The target is a Roseburia protein containing a putative pyridoxamine 5'-phosphate oxidase domain.

Target sequence: MALQKDIEKIEKLLEEKETISVISAVGKNENPISQVGRKLTMWGKGRIAYYEFLESLQMQKNLVYSIWFEKEVSLSLLGKNGEIYRVSAKPYQALIAGHRFEEAYINAQEEFGEETDLSTVWLLDVTAVEDDTYEAAREKEHPYLMHMDHIYRKETAYE

Starting minibinder sequence: DDDDDDEIVYDPEELARHRERRSSDASDDVEDLLEELRLIRLFLRVLKEDGISKSKIKEKLRKKFNELKKKYPEFAEIIEEAFKVFIQ

Structure prediction before any mutation:
Amino acid sequence: MALQKDIEKIEKLLEEKETISVISAVGKNENPISQVGRKLTMWGKGRIAYYEFLESLQMQKNLVYSIWFEKEVSLSLLGKNGEIYRVSAKPYQALIAGHRFEEAYINAQEEFGEETDLSTVWLLDVTAVEDDTYEAAREKEHPYLMHMDHIYRKETAYE
Amino acid sequence: DDDDDDEIVYDPEELARHRERRSSDASDDVEDLLEELRLIRLFLRVLKEDGISKSKIKEKLRKKFNELKKKYPEFAEIIEEAFKVFIQ
Repeated sequence: MALQKDIEKIEKLLEEKETISVISAVGKNENPISQVGRKLTMWGKGRIAYYEFLESLQMQKNLVYSIWFEKEVSLSLLGKNGEIYRVSAKPYQALIAGHRFEEAYINAQEEFGEETDLSTVWLLDVTAVEDDTYEAAREKEHPYLMHMDHIYRKETAYE
Repeated sequence: DDDDDDEIVYDPEELARHRERRSSDASDDVEDLLEELRLIRLFLRVLKEDGISKSKIKEKLRKKFNELKKKYPEFAEIIEEAFKVFIQ
């Protein structure tokens, strides 16, 4: 199935330290924000954990909103070789205490230093994965304008 | 089941009194319910502070508590009483 193969691809990306992960979520009035994620990992099959270290961030509030109002979030995973994967996911749980959180807390201290204070582990169900790498997106594109339309056509202004 | 909300912290006074009235066989379900209610309380506070309208919050809170009643049918009466407290 296409989704399963794409999940394996994002697994590999998340294992690479150079991968930049951006999470985007809507909140009040459907207003979106985007934020670079400091740590994301796979959380079993088809799930991603987003580890947040700052309790009062707007992203935290937007993720509460997303769980309660059944909104999906979007992740952009940017790999070192120019890979760009867009991941649609549904946040379904927040870990703030208990054995799974305590293990994550200890692991975060080992990774980022003893002063690290993990706030929340957000669990996300992956619902779709798209390869947005420029070459892949270009192959899927259905352009309405050709190069000549942009250069040799009379200028059109929107006023 | 296996990754559900069992790590969510509790509202101890209300459910501690309830545990005293019930058999020890129900203790795991009481702890699970306490964790779920704690998360709902925290999320409720976050949404209120973020300025989400009271009517939207109440609608979703009713939905969340209805889901709890289905998950813990043996505690349905207590869950409904907690709902009345949460909506105030």

All structures and effects on binding described here are computed predictions, and none has been tested by experiment.

Should you prioritize the binder substitution I52->E when choosing what to make? No, predicted binding falls sharply. In the starting design, I52 sits in a loop and rests against the target's K28, Y65 and F69. With glutamate there, the binder cannot be placed reliably, probably because a charge is poorly suited to those aromatic rings. The starting design remains the template, the best design so far and the one on which each new variant is built.

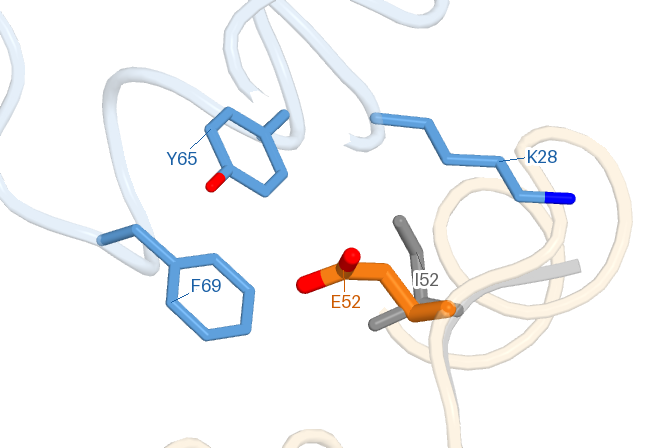
I52->E overlaid on the earlier pose, with the old side chain gray, the new one orange and the target's K28, Y65 and F69 blue. In every panel, a dashed line is a polar contact in that particular model; the discussion ignores those that don't recur across predictions.

After E7->D, is the binder expected to attach better? No, about as before. Neither acid makes steady contact with the target from this position in helix 1, and the template keeps E7.

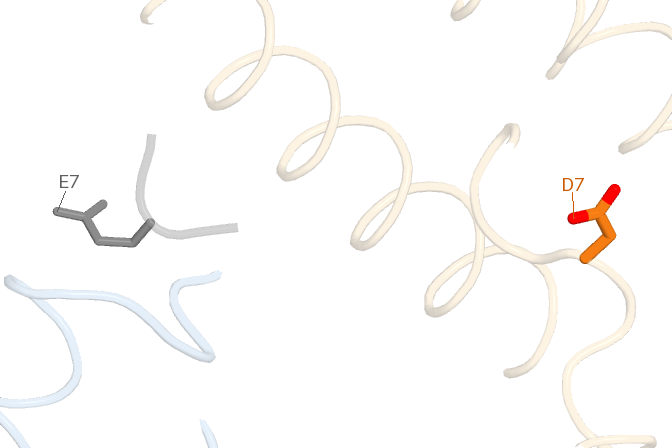
E7->D with the old binder overlaid on the new pose and no target residue close enough to draw.

Can L42->M be regarded as beneficial for engaging the target? No, it is predicted to be inconsequential. In helix 2, L42 only grazes the target's I96, whereas methionine settles against it. Elsewhere, the binder's R38, L39 and D50 gain contacts while its L47 loses touch with the target's Y65. Added contacts need not mean a better design, and L42 stays.

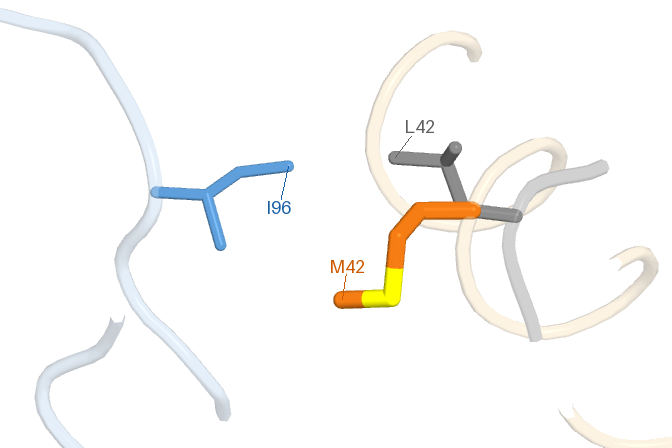
L42->M beside the target's I96.

What's the binding verdict on V46->W? Unfavorable: predicted binding is much weaker. V46, in helix 2, fits against the target's K61 and V64, and the variant has no dependable bound arrangement. The likely reason is that a bulky indole ring cannot fit where the two helices come so close.

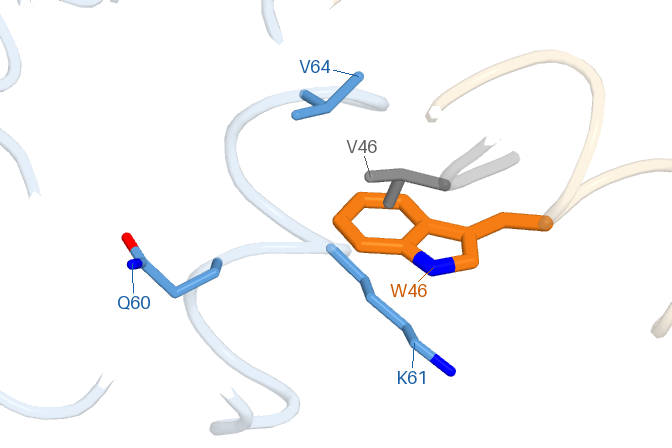
V46->W with the target's Q60, K61 and V64.

True or false: L61->Y weakens predicted binding. True, it becomes weaker. The binder's L61 reaches from helix 3 to the target's W68, and with tyrosine the docking becomes uncertain. A larger, rigid ring with a polar tip may sit less comfortably beside that tryptophan.

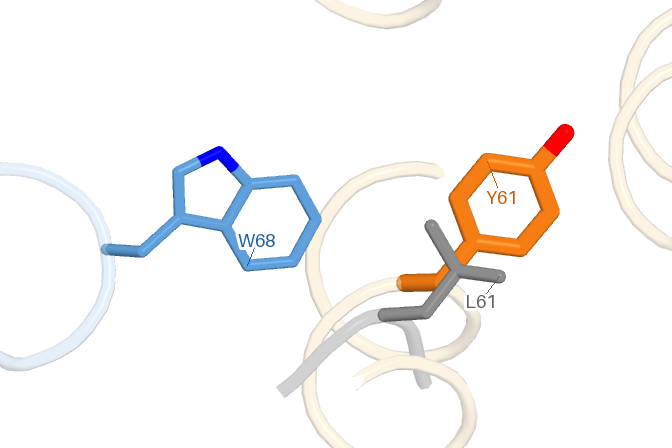
L61->Y next to the target's W68.

Does F43->L deserve priority among the binders you make? No, expected binding drops steeply. From helix 2, F43 lies against a hydrophobic patch formed by the target's V64, I67, W68, A94 and W122. Leucine is hydrophobic too, yet yields no convincing complex, which suggests that the flat shape of a ring matters here.

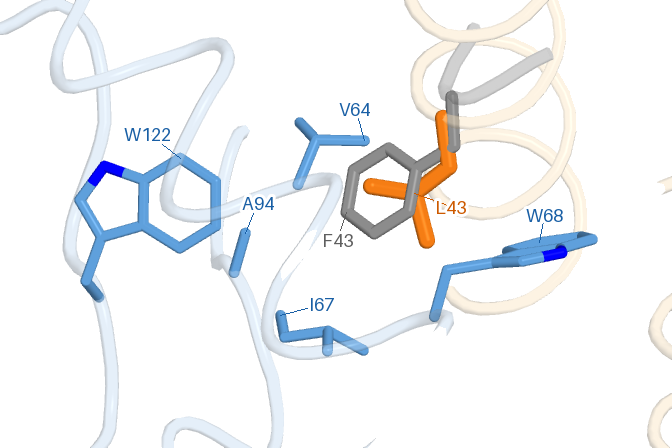
F43->L among the target's V64, I67, W68, A94 and W122.

Would you expect the binder to attach better after D50->G? No, it is predicted to attach far less well. D50, at the end of helix 2, hydrogen-bonds to the target's Q58 and leans on its K61. Glycine has no side chain for either job and may also loosen the helix. The variant finds no clear seat on the target.

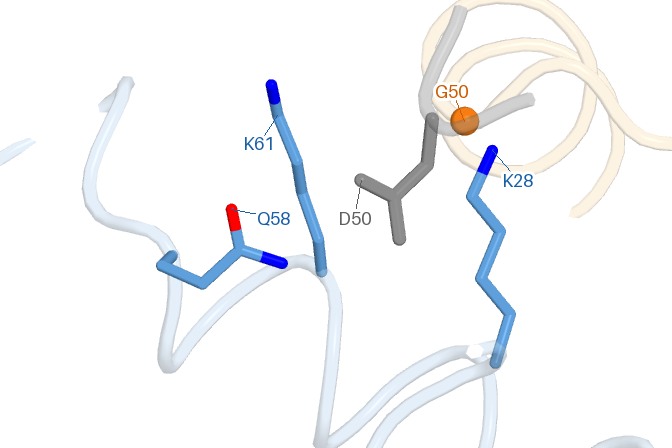
D50->G with the target's K28, Q58 and K61.

Can G51->L together with L61->S be considered beneficial? No, the pair is predicted to be highly detrimental. In the template, the loop residue G51 just brushes the target's K28, and L61 meets the target's W68. The variant cannot be positioned with confidence. Leucine might strain the loop, or serine might give up useful hydrophobic packing, but the two effects cannot be separated.

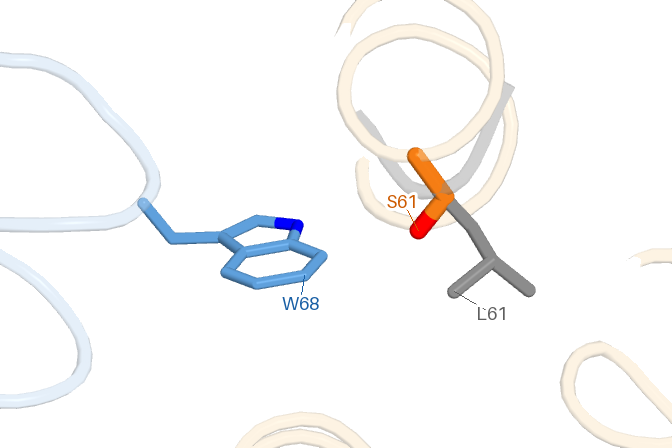
L61->S beside the target's W68.

What's the verdict on F43->H? Favorable: predicted binding is stronger. Histidine gives up phenylalanine's contacts with the target's I67, A94 and W122, but stays against V64 and W68 and adds a hydrogen bond to W68. The binder shifts, and its D50 gains a backbone hydrogen bond to the target's K28. Unlike leucine, histidine keeps a flat ring, and its polar bonding may more than repay the lost packing. This variant becomes the template.

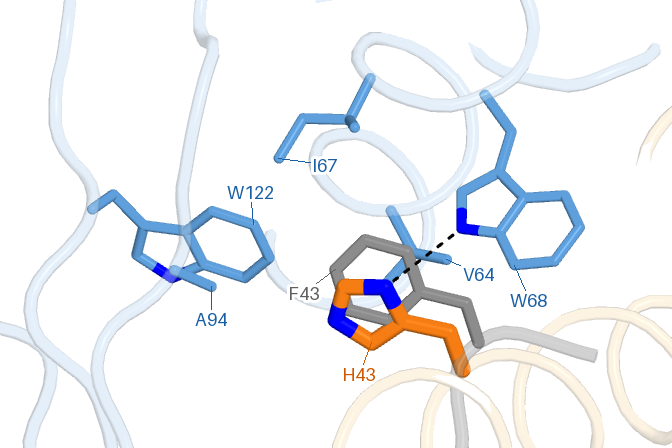
F43->H among the target's V64, I67, W68, A94 and W122.

True or false: H43->W gives a weaker binder in the predictions. True, and by a wide margin. H43 touches the target's V64 and hydrogen-bonds to its W68, while tryptophan leaves the binding mode unresolved. Taken together, the substitutions here suggest room for a single flat ring but not a fused pair. H43 stays.

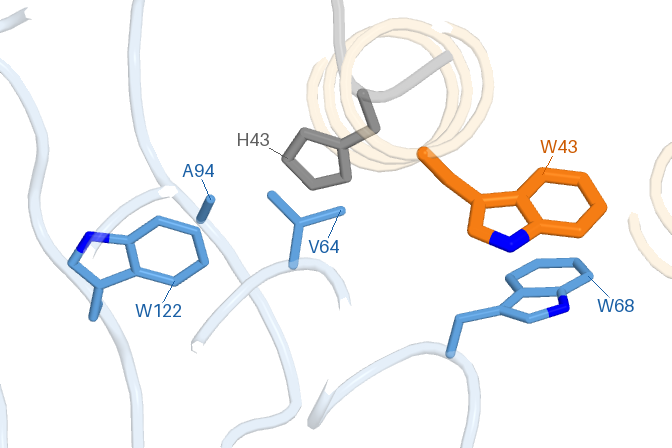
H43->W with the target's V64, W68, A94 and W122.

Should D5->N move up your list of binders to make? There is no particular reason, as predicted binding is essentially unchanged. The modeled binder shifts, but neither side chain at this helix 1 position holds on to the target. The substitution is not kept.

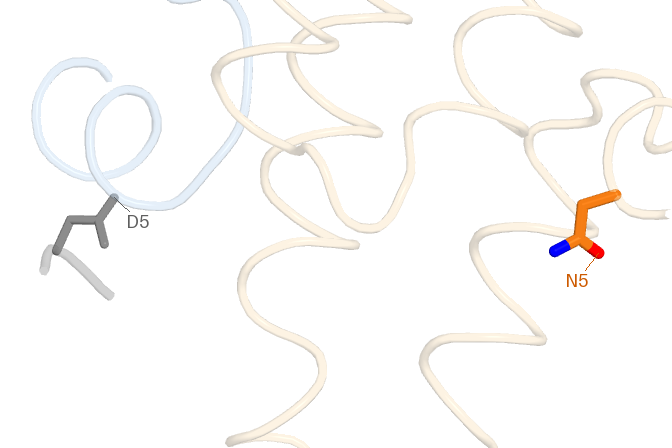
D5->N with the old binder overlaid on the new pose and no target residue within drawing range.

With both D50->Y and K64->Y, is the binder expected to attach better? No, far less well. In the template, D50 rests on the target's K61 and makes a backbone hydrogen bond to its K28, while the binder's K64, in helix 3, lies along the target's W68. No trustworthy complex emerges with the tyrosines. Either ring could crowd the interface, so neither can be singled out.

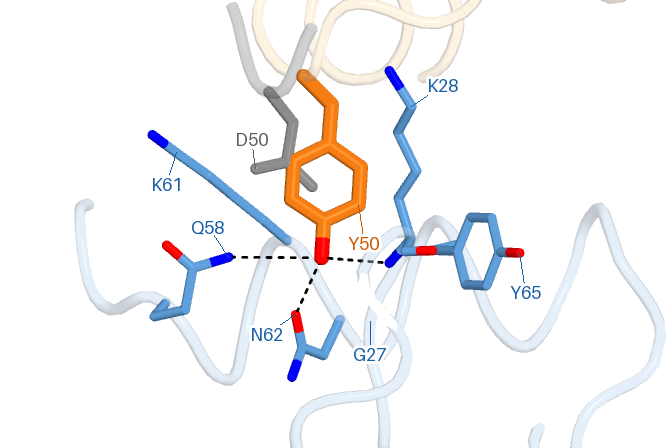
D50->Y with the target's G27, K28, Q58, K61, N62 and Y65.

Can V9->Q combined with D50->E be regarded as beneficial? Yes, predicted binding improves. Position 9, in helix 1, has no lasting target contact before or after. E50 keeps the contacts with the target's K28 and K61 and hydrogen-bonds to its Q58, as D50 does in the starting design. The binder shifts, bringing its L39 against the target's A94. Glutamate's longer reach is a plausible explanation, though neither substitution is tested alone. Both enter the template.

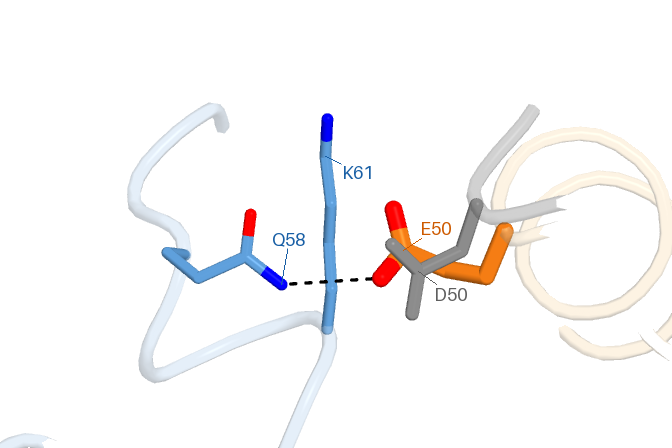
D50->E with the target's Q58 and K61.

What's the binding verdict on D28->E? Indifferent: no real change is predicted. Neither acid engages the target steadily from this part of helix 2. The backbone hydrogen bond between the binder's E50 and the target's K28 disappears, apparently at little cost. The template keeps D28.

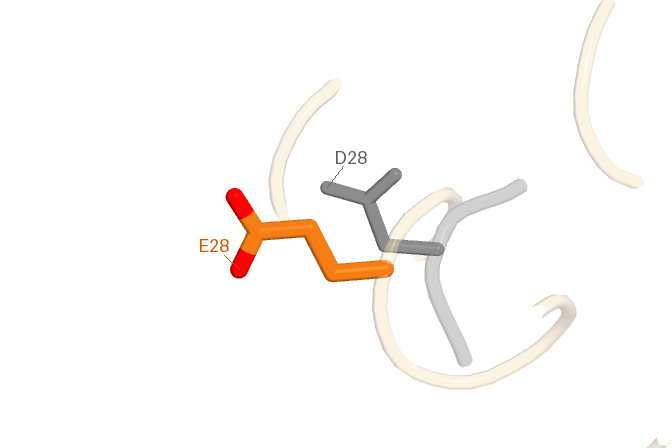
D28->E, with no target residue near enough to show.

True or false: E50->W with I52->L weakens expected binding. True, it becomes much weaker. Tryptophan spreads over the target's G27, K28, K61, N62 and Y65 and keeps the backbone bond to K28, but loses the hydrogen bond to Q58. The binder's L52 retains the target's F69 while letting go of K28 and Y65. Either loss might outweigh the broader coverage by tryptophan, and neither substitution is kept.

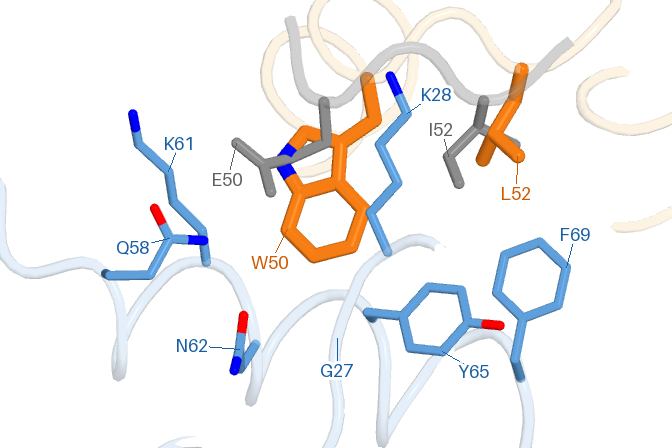
E50->W and I52->L with the target's G27, K28, Q58, K61, N62, Y65 and F69.

Should you prioritize a variant carrying V46->Y and G51->S? No, predicted binding falls a long way. Y46 still meets the target's K61 and V64 and adds a hydrogen bond to the backbone of its E55, while S51 forms a backbone hydrogen bond to the target's K28. As the binder moves, its L44 reaches the target's W68 and its E49 forms a salt bridge with the target's K61. These gains do not explain the result. Excess bulk at position 46 would fit the outcome of V46->W, but serine may contribute too.

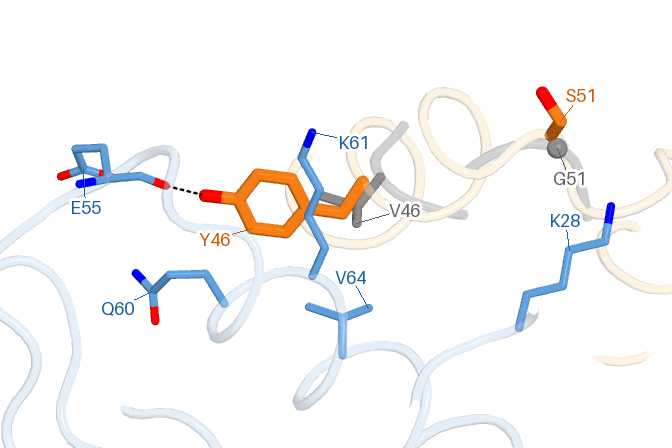
V46->Y and G51->S with the target's K28, E55, Q60, K61 and V64.

After E35->I, is the binder predicted to attach better? Yes, it is. In helix 2, E35 hardly reaches the target's A97, whereas isoleucine nestles against it. The binder's R38 also gains contact with the target's I96, although its E50 loses the backbone bond to the target's K28. A nonpolar side chain probably suits this hydrophobic target loop better than a charged one. I35 joins the template.

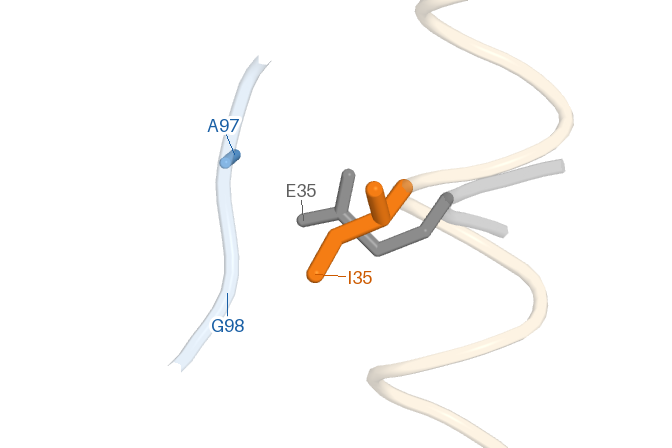
E35->I beside the target's A97 and G98.

Can I40->V be counted as beneficial for engaging the target? No, its predicted effect is negligible. Both branched side chains touch the target's W68 from helix 2, so isoleucine's extra carbon seems dispensable. The template keeps I40.

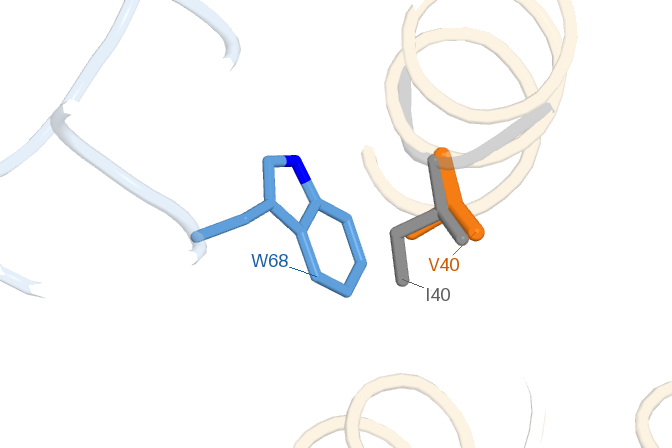
I40->V next to the target's W68.

The best design overall carries V9->Q, E35->I, F43->H and D50->E. It is predicted to bind far better than the starting design, and its interface is modeled with confidence.

Final sequence: DDDDDDEIQYDPEELARHRERRSSDASDDVEDLLIELRLIRLHLRVLKEEGISKSKIKEKLRKKFNELKKKYPEFAEIIEEAFKVFIQ

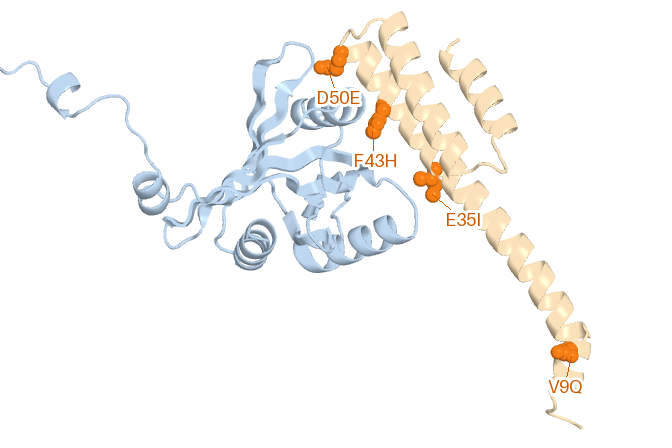
The whole final complex, with the target pale blue, the binder pale orange and the side chains that differ from the start as orange spheres.

The predictions favor a binder that surrounds the target's W68 from helices 2 and 3. Binder positions 40, 47 and 61 supply aliphatic side chains, with isoleucine or valine serving equally at 40, and the binder's K60 and K64 lie alongside. Position 43 does best with a compact flat ring, especially a histidine that can hydrogen-bond to that tryptophan. Nearby, the binder's K56 and K60 cover the target's F69, and its K63 forms a salt bridge with the target's E70, though no variant tests these positions.

Around this core, the predictions favor a small valine at 46 against the target's K61 and V64, an acid at 50 that reaches the target's Q58, isoleucine at 52 on the target's Y65 and F69, and a hydrophobic side chain at 35 facing the target's A97. They disfavor large rings at 46, leucine or tryptophan at 43, glycine at 50, glutamate at 52 and tyrosine at 61. Aromatic residues at 50 and replacements for the binder's G51 also look risky, although that evidence comes only from paired substitutions. Conservative changes away from the interface make little predicted difference.